Editing a minibinder against a flatfish leishmanolysin-like peptidase

The target was a leishmanolysin-like peptidase from flatfishes (Pleuronectoidei), possibly a single domain of it, and the binder was a helical protein of 94 residues.

Target sequence: MTSLPALRLWVGTLVVMLVAEPPGALQKCIFDEVQAQVRVVRAARINPHSPPDEPTPAPLTGPRHQRSSLGEMTPSAPASPQPIRIHTWIPRESDHLSDAEKGRLEAAVEEAVRVVSSLLSVNRVVGPLLLSRDVNKYCKFVWSNSRTSNYNRCGRANNNYRNETCLDVTIPDQHLSGCDIYPEPDSPLRTVLRPEGAGLPDTDFLLYLHTQSTDKCRAEPSVLAYAAHCQTDTQGRPVAGVVVICRDRLSEAAYNHQATVQTVIHELFHRSGLL

Starting binder: GDEARDGVIVTEEQKKEIIHAANLVVNLAKQFDSDKARVVIAKGEELIADPTHKNARIVLKAQKDHIADLKDNGQDSGKVEELYGYLKFIKDDL

Predicted complex (target, then binder):
Amino acid sequence: MTSLPALRLWVGTLVVMLVAEPPGALQKCIFDEVQAQVRVVRAARINPHSPPDEPTPAPLTGPRHQRSSLGEMTPSAPASPQPIRIHTWIPRESDHLSDAEKGRLEAAVEEAVRVVSSLLSVNRVVGPLLLSRDVNKYCKFVWSNSRTSNYNRCGRANNNYRNETCLDVTIPDQHLSGCDIYPEPDSPLRTVLRPEGAGLPDTDFLLYLHTQSTDKCRAEPSVLAYAAHCQTDTQGRPVAGVVVICRDRLSEAAYNHQATVQTVIHELFHRSGLL
Amino acid sequence: GDEARDGVIVTEEQKKEIIHAANLVVNLAKQFDSDKARVVIAKGEELIADPTHKNARIVLKAQKDHIADLKDNGQDSGKVEELYGYLKFIKDDL
Repeated sequence: MTSLPALRLWVGTLVVMLVAEPPGALQKCIFDEVQAQVRVVRAARINPHSPPDEPTPAPLTGPRHQRSSLGEMTPSAPASPQPIRIHTWIPRESDHLSDAEKGRLEAAVEEAVRVVSSLLSVNRVVGPLLLSRDVNKYCKFVWSNSRTSNYNRCGRANNNYRNETCLDVTIPDQHLSGCDIYPEPDSPLRTVLRPEGAGLPDTDFLLYLHTQSTDKCRAEPSVLAYAAHCQTDTQGRPVAGVVVICRDRLSEAAYNHQATVQTVIHELFHRSGLL
Repeated sequence: GDEARDGVIVTEEQKKEIIHAANLVVNLAKQFDSDKARVVIAKGEELIADPTHKNARIVLKAQKDHIADLKDNGQDSGKVEELYGYLKFIKDDL
């Protein structure tokens, strides 16, 4: 057995190459098209060690720690990367699944997640994973002068703000950070627009499992699934996404377990950018 | 030149937004000692008293002159520029 660091690098590189090669040009075109349509939300940098020209945000409501769960570097000695922790979630939009369809979906995705987690290591999220709210959705005006205390904070709420989405999936509030409004550029006065959710403990990537008979599913019978990521940390690592499983491929007559597992593995490597 | 929009009807909620922005503009301008800042204060107080599209446009013009004056004197105009952008945003949303 090679040394542990060399083996992990070698195996990760080899598996990515093997997983990435077999798909036809059609599957790659669909993935690129879908991801291009997605507005990716990047975590805001909230760190007391931020450059001097970035305002430190007001303390978060409640007794919570710093928001380091989305890629903030700690001042301690660098941690070694560890196996990625992928949490799966079936959104309410997929609550129409039969118990059999749900069982097949969960079995295939669980197997795919085990494979990916055995092959990929990341700098783990500290504390619960919290997804970001898109300032361009909840905010009409952002303070843009770096000399103000509330630089990059929202000054005026979008009164039509509803929720965050990833493709057709509504992200539950419990998975989302809070957002605040700072009506003055240099005052700590704020209004809570949305409270912070509990987040997801022990999670580095959140995967929504959506099922639907989409136009892509109907137009391309050979496509079993497709995916996109919607959220990244401050360093650009994807932290949440959705896989859309074409629902008719989950029926007893159509279901192919090994093909489904392989497709989900491919989507996790290709769209997640985990490598 | 957006004088054509000076007749726009301003709702009570929009008036509150204008007055909020105008108070920020006036309070910042009071931190300066110049003739251009005094014009911003005077026009800003008129806007607080009568929150209309026309009065917001007049304040924006005064702020533009104040910004130019600050730059001509080598003074930092960044905070005035930010509140110019904010008031302009409010006016354009009318």

The site comprised the target's strand residues Lys140, Phe141, Gly155 and Arg156, with loops spanning Trp143 to Thr148 and Pro183 to Asp186. The binder faced it mainly with helices 2 and 5. All structures and binding effects described here, however plausible, were computed rather than measured.

The first mutant was D35E/Y86M, and its predicted engagement of the target waned sharply. The binder's Asp35, in helix 3, had made no lasting contact, whereas Tyr86, in helix 5, had lain against the target's Phe141, Trp143 and Arg156. The mutant could not be placed reliably. Losing an aromatic ring was a plausible cause, though the edits were not separated here.

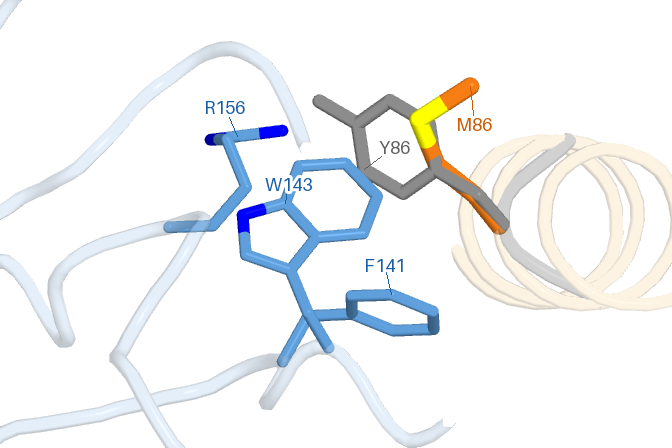
Y86M overlaid on the earlier pose near Phe141, Trp143 and Arg156, with the old side chain gray, the new one orange and target residues blue. The close-ups each come from a single predicted structure, whose polar contacts are dashed; the discussion ignores those that don't recur across predictions.

When E17V/E82Q was put into the starting binder, predicted affinity fell. Glu17, in helix 2, had formed a salt bridge with the target's Arg156, while Glu82, in helix 5, had nestled against the Trp143 loop, hydrogen bonding to Ser144 and Asn145. Each edit removed a negative charge, and the binding position became uncertain.

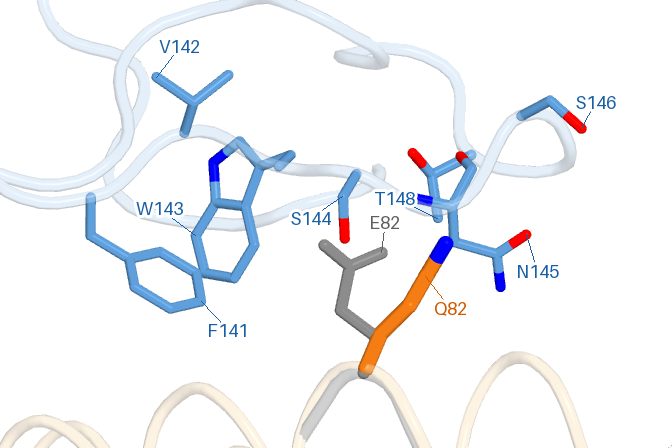
E82Q overlaid on the earlier pose, with the target's Trp143, Ser144, Asn145 and Thr148.

In the model, L24I/D76G appeared to leave the binder much worse at binding. Leu24, in helix 2, had rested on the target's Glu184 and Pro185, and the loop residue Asp76 had paired with its Arg147. Isoleucine branches closer to the backbone and glycine cannot form a salt bridge, so either might explain why no dependable complex emerged.

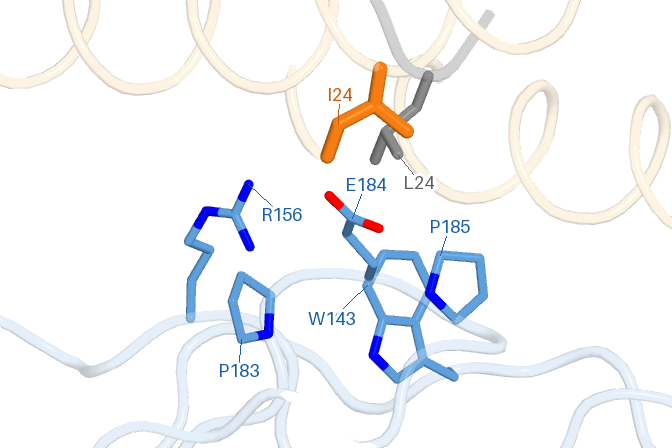
L24I with the target's Pro183, Glu184 and Pro185.

Predicted engagement by the K79R mutant intensified. Lys79, in helix 5, had formed a salt bridge with the target's Asp186. Arginine kept it and added a hydrogen bond to the backbone of the target's Arg147, probably because its broad guanidinium group can serve both loops at once. This mutant became the running best.

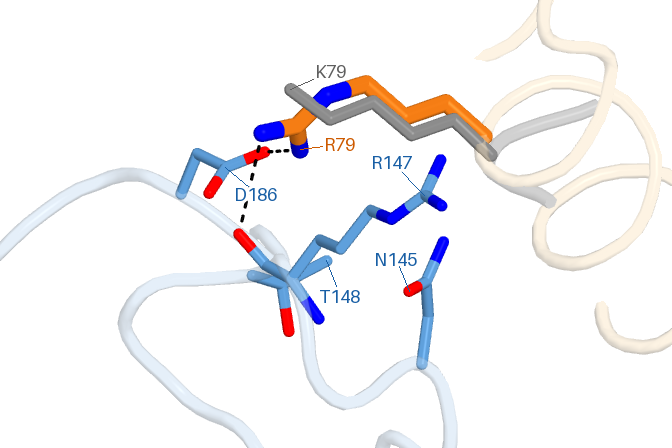
K79R with the target's Arg147 and Asp186.

With R79E/F89Y added, modelled affinity fell steeply, and no clear binding arrangement remained. Glutamate put a negative charge where Arg79 had paired with the target's Asp186, which would be expected to repel. The other edit added a hydroxyl to Phe89, a helix 5 residue that had touched the target's Lys140 and Phe141; its share was unknown.

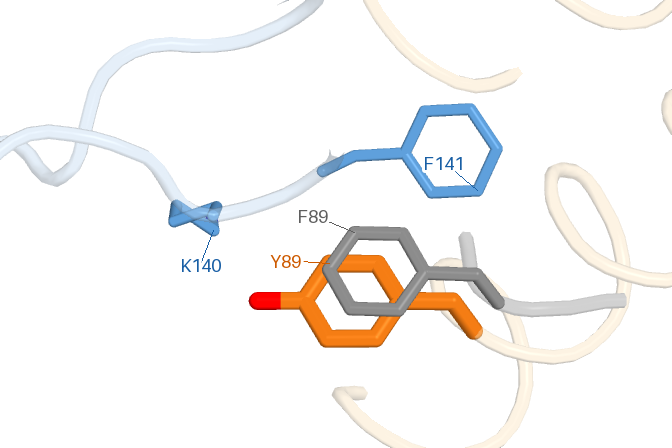
F89Y with the target's Lys140 and Phe141.

E17D/H20E appeared to make the modelled binder far poorer, and its placement was unresolved. In the running best, Glu17 only grazed the target's Arg156, but His20, also in helix 2, lay against Pro183 and hydrogen bonded to its backbone. Glutamate has no ring and cannot ordinarily donate a hydrogen bond, making H20E the likelier cause.

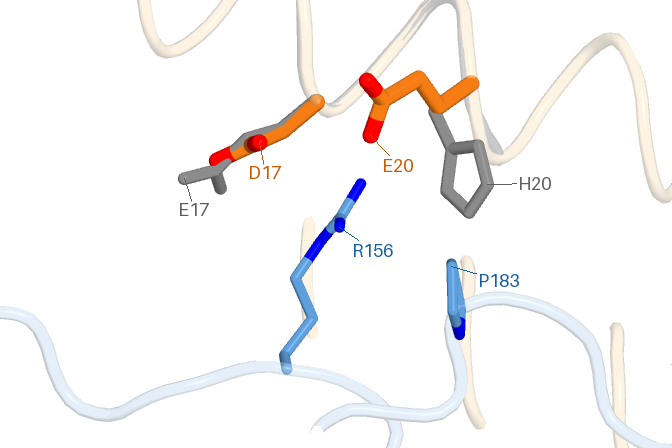
H20E and E17D overlaid on the earlier pose, with the target's Arg156 and Pro183.

Computed engagement by R79N/L83F dropped greatly, leaving no trustworthy pose. Asparagine is short and neutral, so it could not reproduce Arg79's salt bridge to the target's Asp186. Leu83, in helix 5, had only brushed the target's Trp143 and Pro185, and phenylalanine may have been too bulky there.

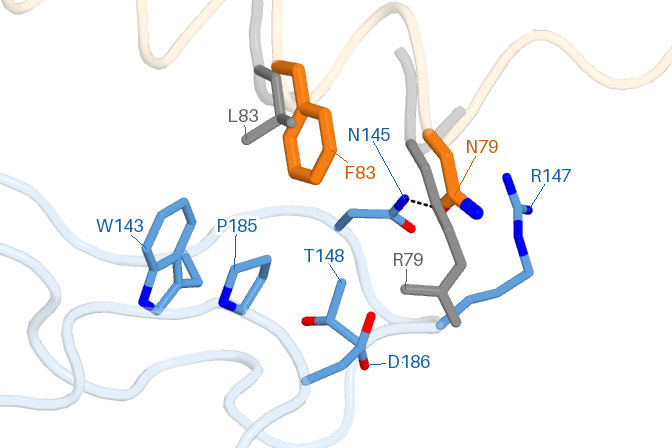
R79N and L83F with the target's Trp143, Arg147, Pro185 and Asp186.

When Y86M alone was put into the running best, predicted affinity fell far, and the complex became ill defined. Tyr86 had lain against the target's Phe141 and Trp143. Methionine is hydrophobic but flexible, so this isolated edit suggested that the aromatic patch needed a flat ring opposite it.

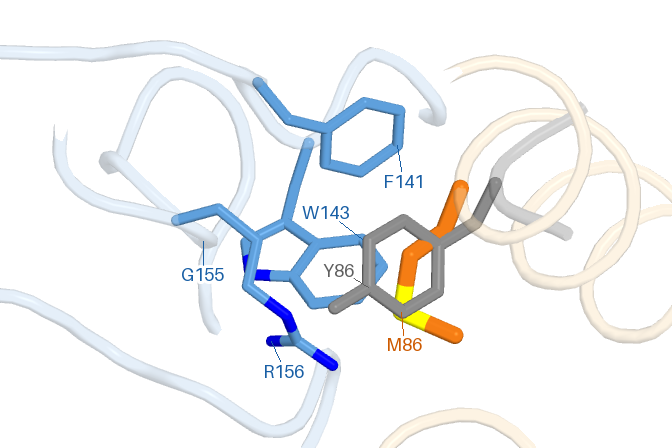
Y86M with the target's Phe141, Trp143 and Arg156.

In the model, R79L/L83F left the binder worse at binding. It also moved: Leu79 now met the target's Ile265, and Phe83 met Leu119 and Phe269. Trading Arg79's polar contacts for a greasier face apparently favored a different, hydrophobic surface.

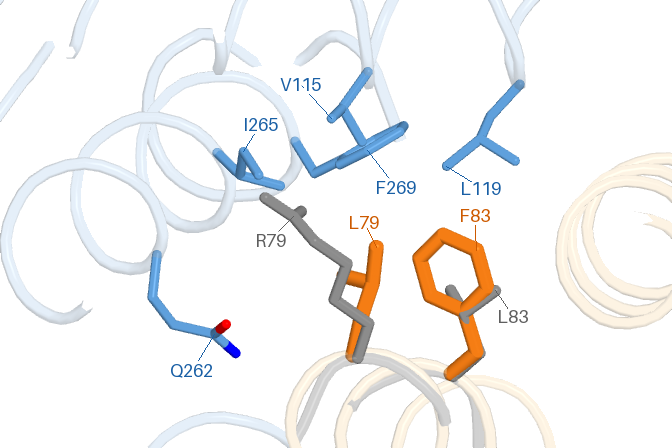
R79L and L83F near the target's Leu119, Ile265 and Phe269, with the old binder overlaid on the new pose.

Engagement by E17V/L83Y was predicted to weaken severely, with no reliable docking. Glu17 had been marginal at the target's Arg156, as had Leu83 at Trp143 and Pro185. Such faint contacts hardly explained the loss, although a ring at position 83 might again have crowded the interface.

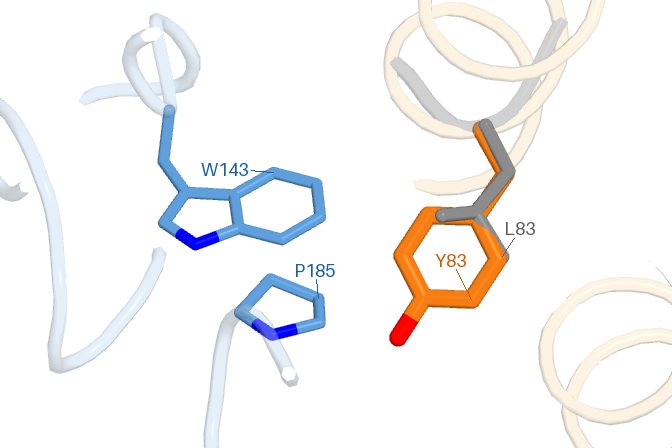
L83Y overlaid on the earlier pose, with the target's Trp143 and Pro185.

On introducing V8D/H20S, expected affinity fell heavily, and the binder found no definite position. Val8 sat in a loop without persistent target contact. Serine was probably too small to cover the target's Pro183 as His20 had, though V8D could also have disturbed the binder itself.

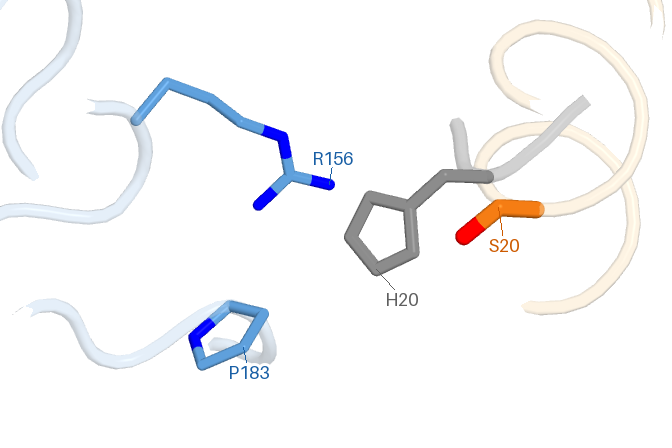
H20S with the target's Arg156 and Pro183.

H20L/R79E appeared to leave the binder far weaker in the model, again without a credible pose. Leucine could not supply His20's hydrogen bond to the target's Pro183, and glutamate reversed the charge facing its Asp186. Either change might have sufficed.

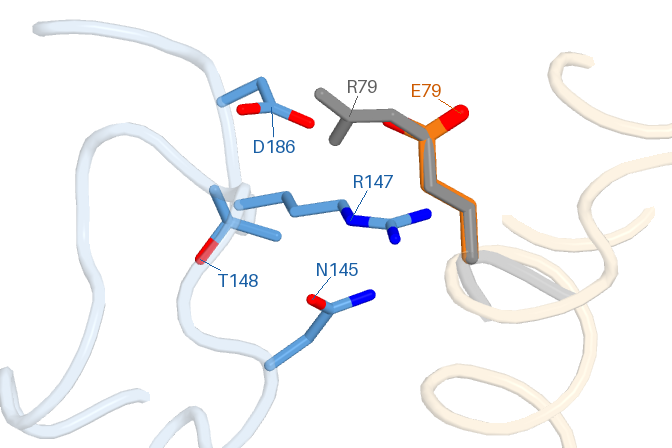
R79E overlaid on the earlier pose, with the target's Arg147 and Asp186.

Predicted engagement by the D93K mutant waned drastically. Asp93, near the end of helix 5, had formed a salt bridge with the target's Lys140. This lone charge reversal left the placement uncertain, presumably because attraction had become repulsion.

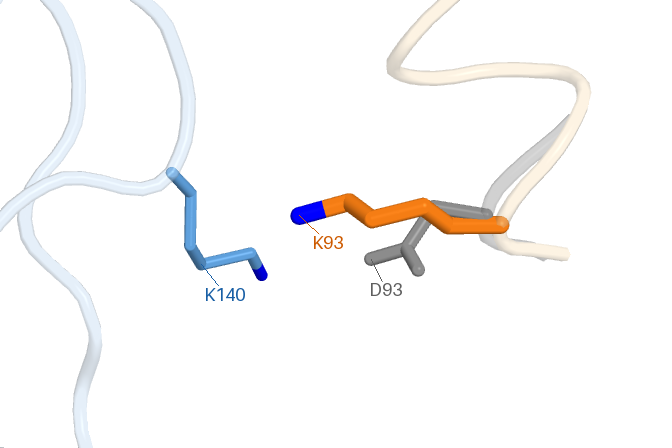
D93K overlaid on the earlier pose, with the target's Lys140.

When H53R/Y86F was put into the binder, predicted affinity rose. Position 53, in helix 4, made no sustained target contact before or after. Phe86 kept tyrosine's packing with the target's Phe141 and Trp143 and also reached Arg156, suggesting that the hydroxyl was dispensable. However, His20 lost its hydrogen bond and Arg79 its salt bridge, so the contacts did not fully explain the gain, and neither edit was tested alone. The pair was carried forward.

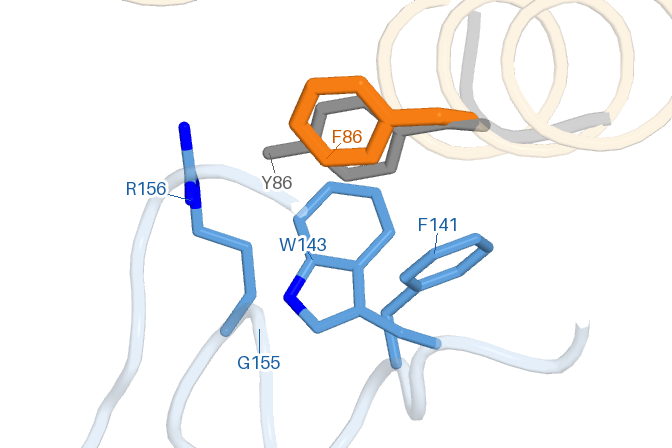
Y86F with the target's Phe141, Trp143 and Arg156.

In the model, E17D/F89S appeared to make the binder better still. The shorter Asp17 gave up the salt bridge that Glu17 had been making with the target's Arg156. Phe89 had leaned on the target's Lys140, Phe141 and Arg156; Ser89 still touched Phe141 and hydrogen bonded to Arg156 through its own backbone. Phe86 lost contact with Arg156, but His20 regained its hydrogen bond, and Glu82 gained packing and a hydrogen bond with the target's Thr148. Smaller side chains may have let the helices settle more snugly. Both edits entered the running best.

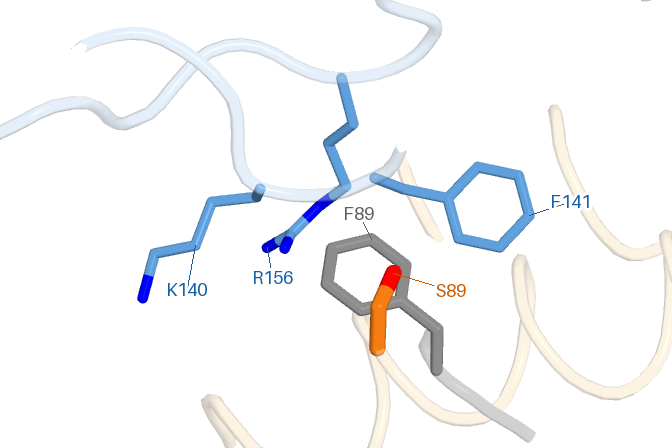
F89S with the target's Lys140, Phe141 and Arg156.

Computed engagement by F86Y/S89F waned. Both restored rings reached the target's Arg156, Phe89 again touched Lys140, and Asp17 gained a salt bridge to Arg156. Yet Glu82 lost its hold on the target's Thr148, and Leu83 parted from Trp143. Added bulk at one end of helix 5 seemed to loosen the fit elsewhere along it.

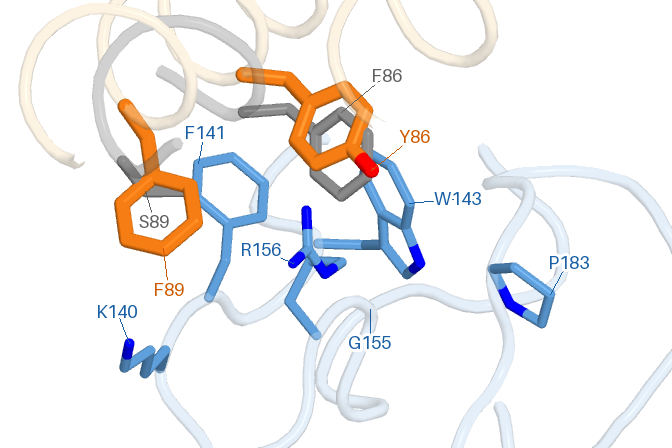
F86Y and S89F with the target's Lys140, Phe141, Trp143 and Arg156.

When L47T was put into the running best, predicted affinity held about level. Neither leucine nor threonine at this helix 3 position stayed in contact with the target, and the edit was not kept.

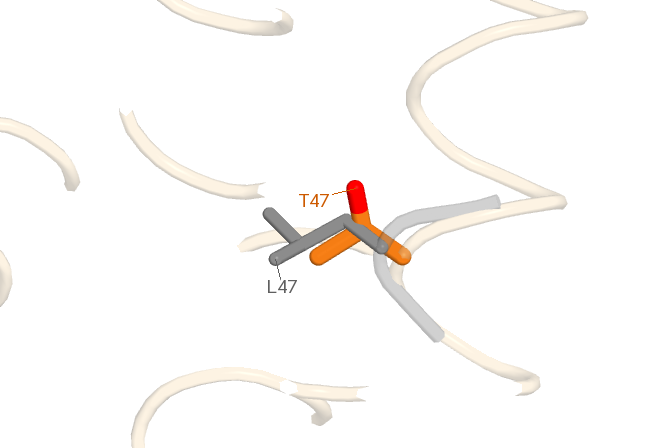
L47T, with no target residue close enough to be drawn.

The best design overall therefore carried E17D/H53R/K79R/Y86F/F89S. It had a confidently modelled interface and was predicted to bind far better than the starting binder.

Final binder: GDEARDGVIVTEEQKKDIIHAANLVVNLAKQFDSDKARVVIAKGEELIADPTRKNARIVLKAQKDHIADLKDNGQDSGRVEELYGFLKSIKDDL

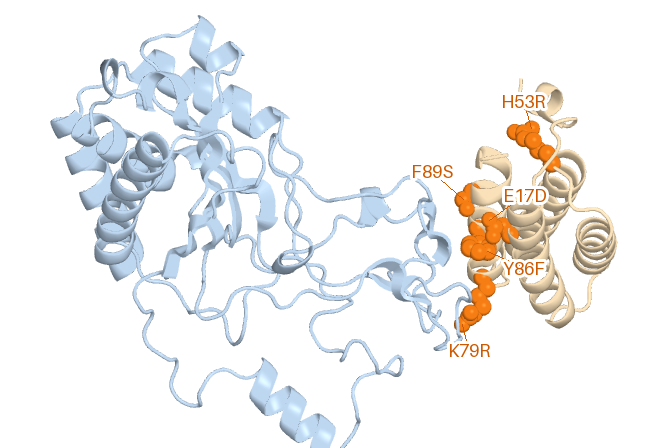
The final complex, with the target pale blue, the binder pale orange and side chains that differ from the start as orange spheres.

The predictions favored a helix 5 with charges matched to the target and an aromatic ring between them. The clearest evidence came from single edits: arginine at binder position 79, linking the target's Asp186 and Arg147 backbone; a ring at 86, against Phe141 and Trp143; and an acid at 93, which finally paired with both Lys140 and Arg156. Paired edits gave weaker support for phenylalanine at 86 with a small residue at 89, histidine at 20 against Pro183, leucine at 24 against Pro185, glutamate at 82 along the Trp143 to Thr148 loop, and leucine at 83 against Trp143. The binder's Gly78 backbone also bonded to Asn145, and its Ile90 lay against Arg156, though neither was edited.

The predictions disfavored methionine at 86 and lysine at 93 and, less conclusively, loss of the positive charge at 79, replacement of His20 and aromatic bulk at 83.